# Minibinder variants against a Patescibacteria dihydrofolate reductase

The target was dihydrofolate reductase from the Patescibacteria group.

Target sequence: MSAELSLIVAHDDKLGIAKNGLIPWHISADLKHFKKITYGYPIIMGRKTHQTIGQPLPGRTNIVVTRDSNYSAPGCLITHSLDEAINLAQSHDDRELFVIGGGELYRQTIDQADRLYVTKIEGDFGCDTFFPDYSRFKLTSQTKSQEGDYHFSFITLENPSFDSAPGST

Starting binder: MTLKEARDIAASLVEERGWSRKYFYGYLEGFIKEFSKKIGKPIEDFTLEDVKDLVELFLKETIE

Co-folded model of the target and the binder:
Amino acid sequence: MSAELSLIVAHDDKLGIAKNGLIPWHISADLKHFKKITYGYPIIMGRKTHQTIGQPLPGRTNIVVTRDSNYSAPGCLITHSLDEAINLAQSHDDRELFVIGGGELYRQTIDQADRLYVTKIEGDFGCDTFFPDYSRFKLTSQTKSQEGDYHFSFITLENPSFDSAPGST
Amino acid sequence: MTLKEARDIAASLVEERGWSRKYFYGYLEGFIKEFSKKIGKPIEDFTLEDVKDLVELFLKETIE
């Protein structure tokens, strides 16, 4: 039995996730939610996502995917393909592993994803990088929230192509 | 101190801990306001120790 593959993302009304390489919103509750969901599990990210954060995220096995054979990130595990990263993550945890960005990794993994953790932020933030269409996933949980002038929902969705019976994965 | 002063000091403290100033700077304004409300102290009355405390809480809750 292998770990479930989850994607975790925040996007606006247009599926936007970034503008000029930066997140255009600043919602502390979303950072807290991200930590709560991912803590204690392997996380897979692209090189640019790692560089944006600046350090390995504590309490999680940090796996970076990059084609740069000379890339070094102290405290992270470096891999050179998505398949390598998923296999490595599964060797560290048999429950769940998370793809945390960026856009290319989301595009490459969404078709095989078991679950999506989505923060849906109301508005159009003028993004130039987007999360792929996920209309085929089944919503299983939704919680509305607000921080300052931001209105958003924490949404969990499951891949309907998988058996929905408990314990099937 | 002003909101800007508190934010700039908090950003420097975040950076001293090894985290990206650029990544976290935008989050600090909202968190400072939240912290002000939590401790019942207007930002204009914040001391350096208050800013150190809010940075510890911020990092603990969001990333560390």

All structures and binding effects described here were computed, and none was measured.

## Lys33Arg + Ile39Lys + Leu59Met

Binder residues Lys33 and Ile39 (helix 2) and Leu59 (helix 3) had no steady target contact. The variant ranked better and became the baseline.

The new side chains also lacked steady contacts. Elsewhere, binder Phe31 met target Ser28, binder Ile63 shifted from target Leu57 to Pro58, and contacts with target Leu22 and Gln55 were lost. Any benefit was probably indirect.

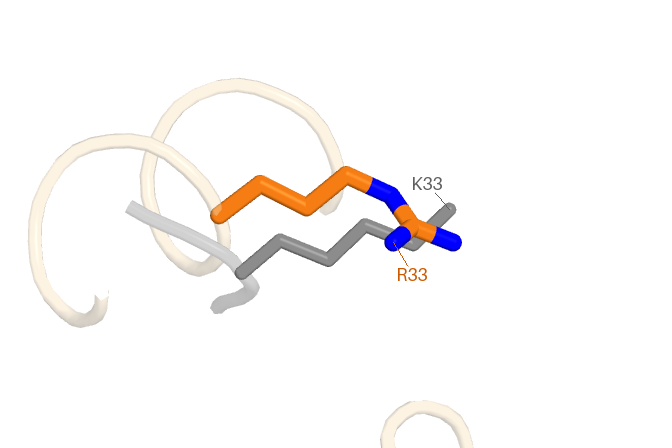
Binder Lys33Arg, with no target residue close enough to draw; close-ups show old side chains in gray, new ones in orange and target residues in blue. Throughout, dashed lines are the polar contacts of just the one model drawn; the description keeps to bonds found in a majority of the models.

## Tyr27Asp

Binder Tyr27, in helix 2, lay against target His26, Ile27 and Leu31. With aspartate there, the design was expected to be a much weaker binder.

Asp27 touched target His26, Ser28 and Leu31 and hydrogen-bonded to the backbone of target Ile27. That bond probably could not repay the cost of replacing a broad ring with a small charged group on a partly nonpolar surface.

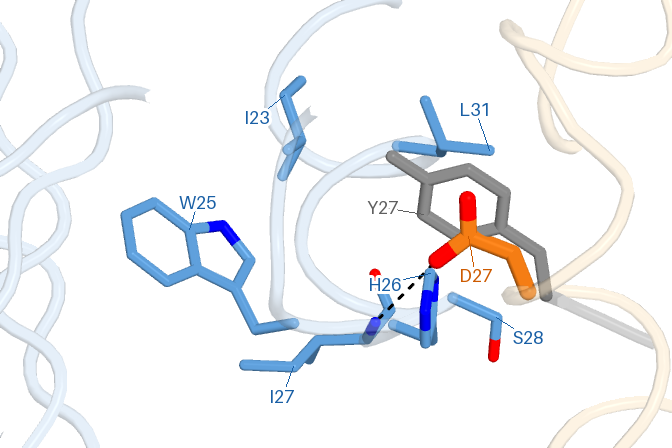
Binder Tyr27Asp beside target His26, Ile27, Ser28 and Leu31.

## Ser20Arg + Tyr27Phe + Glu61Ser

Binder Ser20, in a loop, had no steady contact, Tyr27 covered target His26, Ile27 and Leu31, and binder Glu61 in helix 3 formed a salt bridge with target Lys32. This combination ranked worse.

Arg20 only grazed target Gln55, while Phe27 kept the ring's contacts and added target Ser28. Ser61 still touched target Lys32 but could not pair with its charge, one plausible cost.

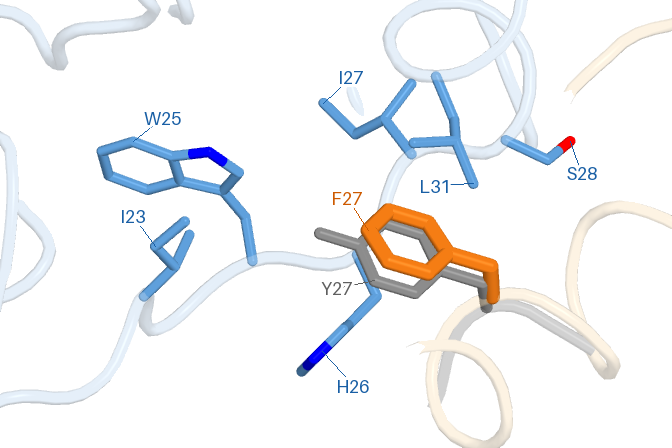
Binder Tyr27Phe near target His26, Ile27, Ser28 and Leu31.

## Arg7Met + Tyr27Phe

Binder Arg7, in helix 1, made no steady target contact, whereas Tyr27 rested on target His26, Ile27 and Leu31. The prediction was for a weaker binder.

Met7 stayed off the target and Phe27 kept the same partners, so the contacts did not explain the drop.

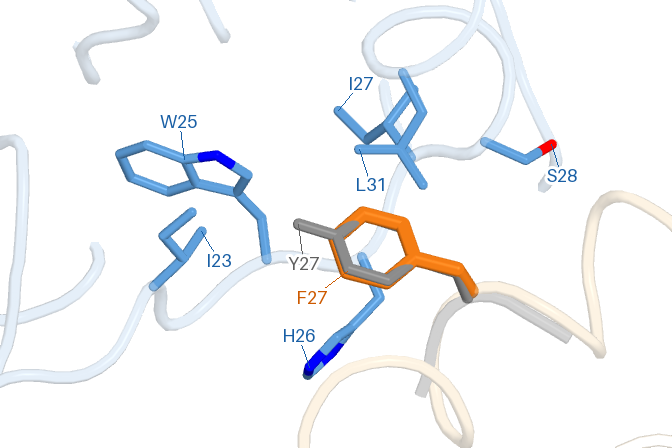
Binder Tyr27Phe with target His26, Ile27 and Leu31.

## Phe24Lys + Lys60Ile + Glu61Asp

Binder Phe24 in helix 2 leaned on target Leu31, the backbone of binder Lys60 hydrogen-bonded to target Lys35, and binder Glu61 paired with target Lys32. The variant ranked far worse.

It could not be placed reliably on the target. A charge beside target Leu31 and a shorter acid facing target Lys32 were both possible causes.

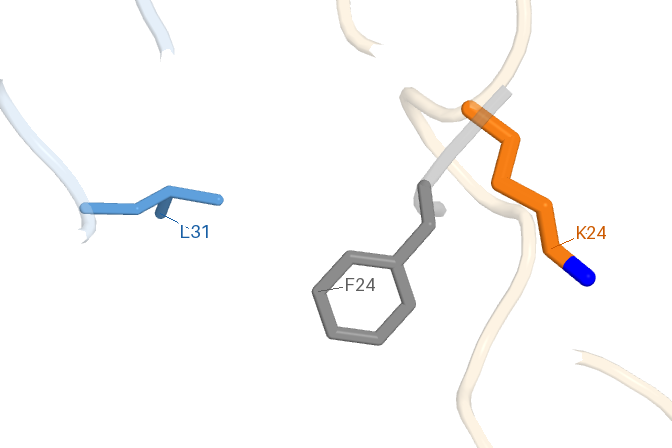
Binder Phe24Lys beside target Leu31, with the variant laid onto the earlier design's pose.

## Glu34Asp + Thr62Gly

Binder Glu34 in helix 2 brushed target Glu147, and binder Thr62 in helix 3 sat against target Leu31. A much weaker binder was expected from this pair.

Asp34 had no steady contact, and Gly62 only skimmed target Leu31, Lys32 and Lys35. Glycine removed a packing side chain and may have loosened the helix, consistent with binder Ile63 leaving target Pro58.

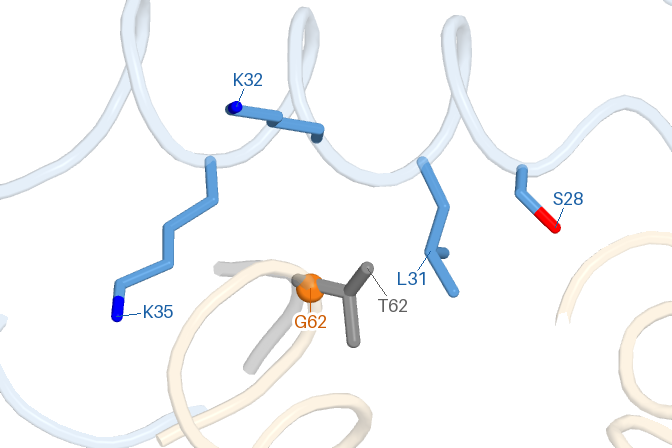
Binder Thr62Gly near target Ser28, Leu31, Lys32 and Lys35.

## Tyr23Leu + Glu61Ala + Ile63Glu

Binder Tyr23 in helix 2 touched target Thr52, and binder Glu61 paired with target Lys32. Binder Ile63 in helix 3 contacted target Pro58 and hydrogen-bonded through its backbone to target Arg60. Together the mutations ranked far worse.

No dependable pose emerged. Losing a ring and a salt bridge while putting charge at a nonpolar contact could all have contributed.

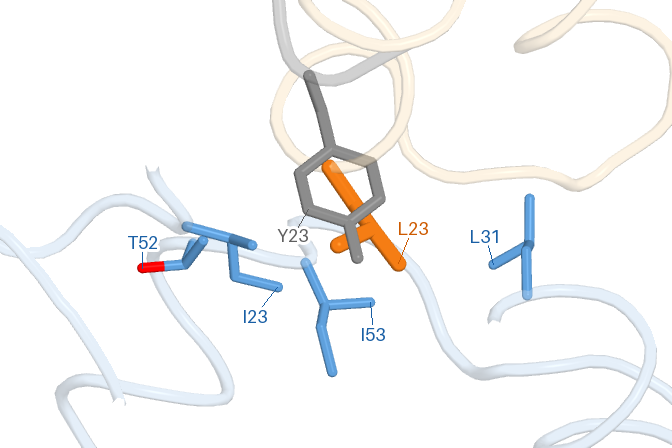
Binder Tyr23Leu among target Ile23, Leu31, Thr52 and Ile53.

## Tyr27Arg + Phe58Trp + Lys60Arg

Binder Tyr27 covered target His26, Ile27 and Leu31. In helix 3, binder Phe58 lightly touched target Ser28 and Leu31, and binder Lys60 made its backbone bond to target Lys35. The result was expected to be a far weaker binder.

Its position on the target was uncertain. Charge at binder position 27 may again have been unsuitable, though the bulkier tryptophan could also have interfered.

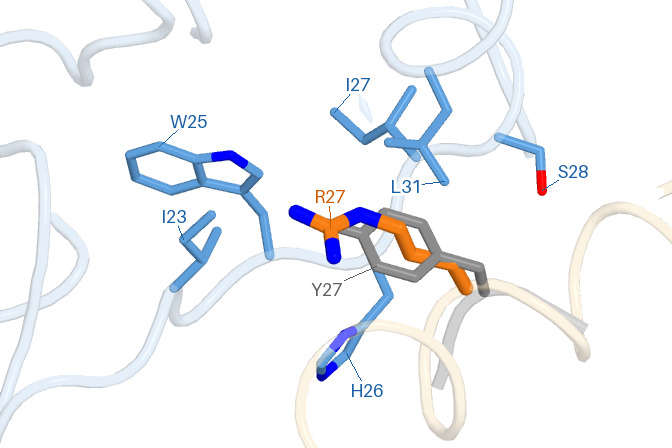
Binder Tyr27Arg beside target His26, Ile27 and Leu31.

## Ile63Met + Glu64Lys

Binder Ile63 contacted target Pro58 and Arg60, while the terminal Glu64 grazed target Lys35, Tyr39 and Pro58. This variant ranked far below the baseline.

Met63 kept the backbone bond to target Arg60 but moved to target Leu57, and the Lys64 backbone bonded to target Lys35. Binder Phe24 and Phe31 lost their contacts, suggesting a shifted fit. Added positive charge near target Lys35 may also have hurt.

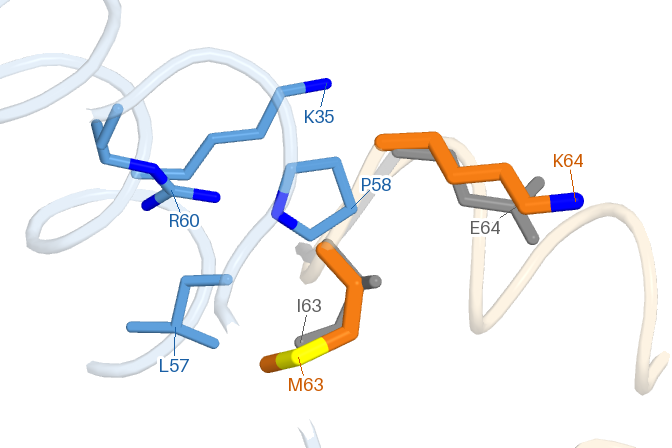
Binder Ile63Met + Glu64Lys with target Lys35, Leu57, Pro58 and Arg60.

## Gly18Asn + Tyr27Met

The backbone of binder Gly18, in a loop, hydrogen-bonded to target Gln55, and binder Tyr27 lay on target His26, Ile27 and Leu31. Predicted binding was much weaker.

Asn18 preserved the bond, but Met27 no longer reached target Ile27. A flexible chain perhaps covered this patch less well than a ring, or the loop needed glycine's freedom.

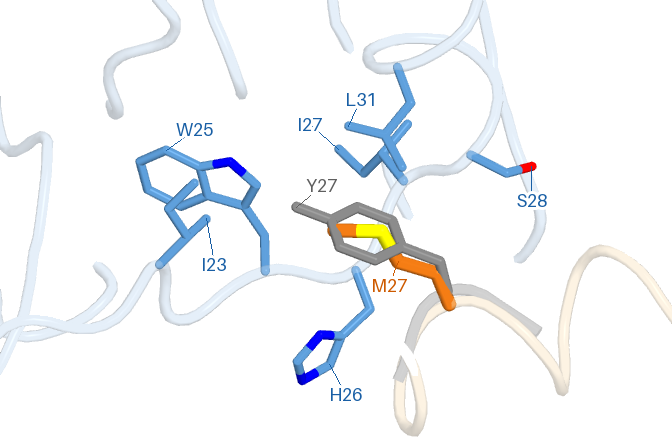
Binder Tyr27Met near target His26, Ile27 and Leu31.

## Phe24Tyr

Binder Phe24 rested against target Leu31. With a hydroxyl added, the design was expected to be a stronger binder, and it became the baseline.

Tyr24 kept that contact, and binder Thr62 gained one with target Lys32. The hydroxyl had no evident target partner, so a subtle change in seating may have been responsible.

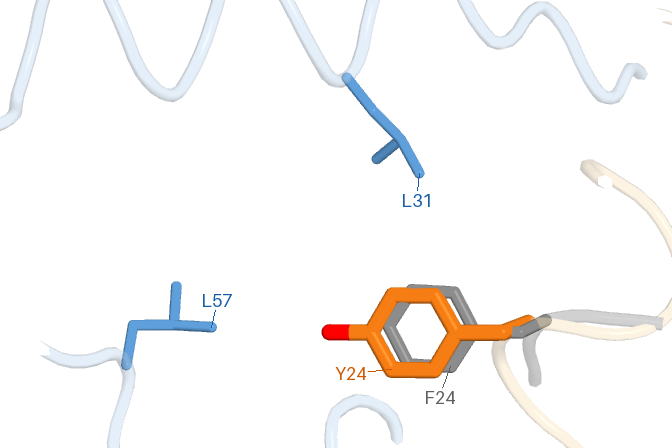
Binder Phe24Tyr beside target Leu31 and Leu57.

## Tyr23Phe + Gly30Tyr

Binder Tyr23 touched target Thr52, and binder Gly30 in helix 2 just reached target Ser28 and Glu147. The pair ranked worse.

Phe23 added target Ile23 and Leu31, and Tyr30 lay against target Glu147 and Gly148. However, binder Phe31 lost target Ser28, possibly because the new ring crowded the helix.

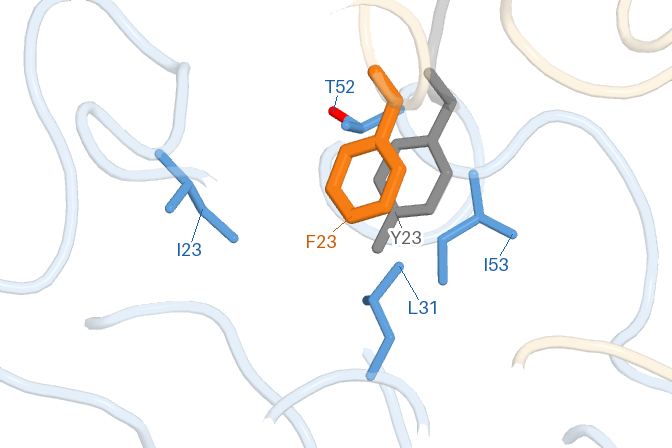
Binder Tyr23Phe among target Ile23, Leu31, Thr52 and Ile53.

## Glu61Lys + Ile63Leu + Glu64Arg

Binder Glu61 paired with target Lys32, binder Ile63 met target Pro58 and Arg60, and binder Glu64 brushed target Lys35 and Tyr39. A far weaker binder was predicted.

No trustworthy complex was found. Turning both acids into bases near the target's lysines probably caused repulsion.

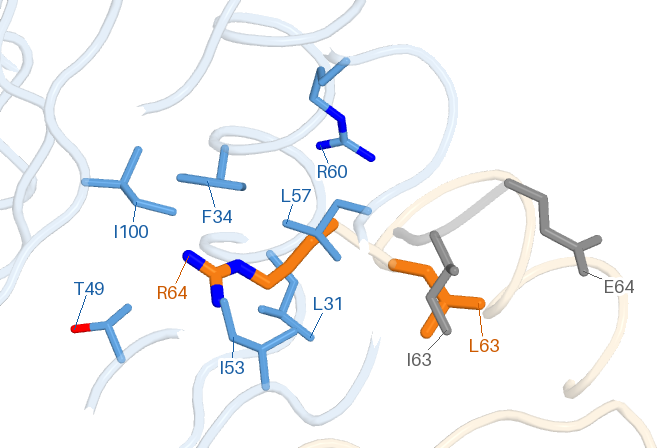
Binder Glu64Arg + Ile63Leu near target Leu31, Phe34, Leu57 and Arg60, with the variant laid onto the earlier design's pose.

## Trp19Tyr + Tyr27Phe

Binder Trp19, in a loop, lay against target Gln55 and Pro58, and Tyr27 against target His26, Ile27 and Leu31. The variant ranked better, and both mutations entered the baseline.

Both rings kept their partners. Target Gln55 traded its hydrogen bond with binder Gly18 for bonds with binder Tyr24 and the Ser20 backbone. The smaller ring at position 19 may have allowed this rearrangement. Tyr27Phe had also appeared in variants that ranked worse, and its own effect was never isolated.

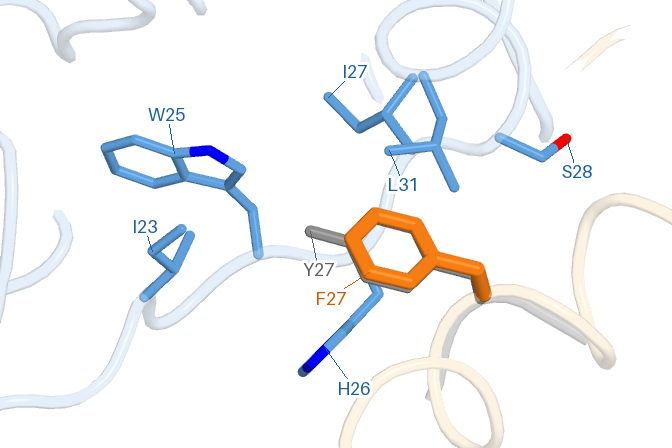
Binder Tyr27Phe against target His26, Ile27 and Leu31.

## Glu61Asp + Ile63Pro

Binder Glu61 held the salt bridge to target Lys32, and binder Ile63 contacted target Pro58 and Arg60. These mutations were expected to give a much weaker binder.

The pose was unreliable. Proline may have distorted the helix end that bonded to target Arg60, and aspartate may have been too short for the salt bridge.

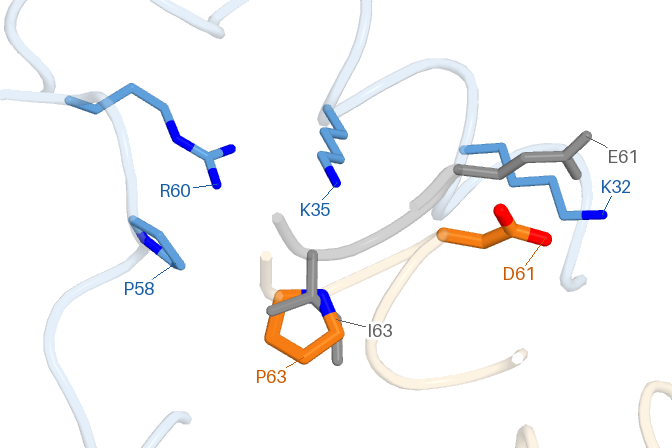
Binder Ile63Pro + Glu61Asp with target Lys32, Lys35, Pro58 and Arg60.

## Ser20Val + Tyr23Met + Ile63Trp

The binder's Ser20 backbone bonded to target Gln55, its Tyr23 touched target Thr52 and Ile53, and its Ile63 met target Pro58 and Arg60. The variant ranked far worse.

Val20 touched target Thr52, Met23 touched target Ile23 and Thr52, and Trp63 reached target Leu31, Phe34 and Leu57 while keeping the backbone bond. Binder Tyr24 lost target Leu31 and Gln55, and binder Tyr19 lost target Pro58, suggesting that the new packing displaced more useful contacts.

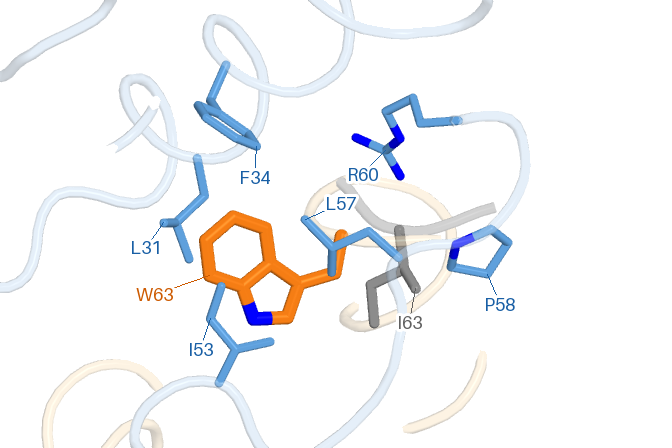
Binder Ile63Trp among target Leu31, Phe34, Leu57, Pro58 and Arg60.

## Best design

The best design carried Trp19Tyr + Phe24Tyr + Tyr27Phe + Lys33Arg + Ile39Lys + Leu59Met. It ranked far better than the start, with a confidently predicted interface.

Final binder: MTLKEARDIAASLVEERGYSRKYYYGFLEGFIREFSKKKGKPIEDFTLEDVKDLVELFMKETIE

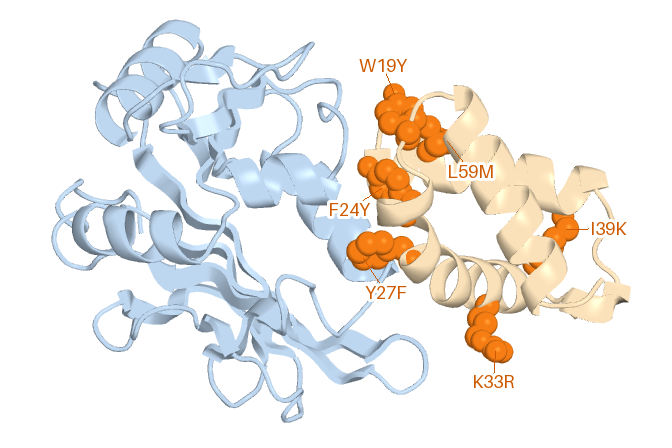
The final complex, with the target in pale blue, the binder in pale orange and side chains differing from the start as orange spheres.

## What the predictions favored

The predictions favored aromatic rings at binder position 27, over target His26, Ile27 and Leu31, and at position 24, where tyrosine touched target Leu31 and could hydrogen-bond to target Gln55. The best design also placed binder Tyr19 against target Gln55 and Pro58, and binder Tyr23 against target Thr52 and Ile53.

At the binder's C-terminal end, they favored Glu61 opposite target Lys32, Thr62 against target Leu31 and Lys32, and Ile63 against target Pro58. Backbone hydrogen bonds to target Lys35, Tyr39 and Arg60 held this segment in the model.

The changes to avoid were charge at binder positions 24 and 27, bases at 61 and 64, glycine or proline at the end of helix 3, and extra bulk at 30 or 63. Of these, only Tyr27Asp was tested alone, so the rest remained inferences from combined mutations.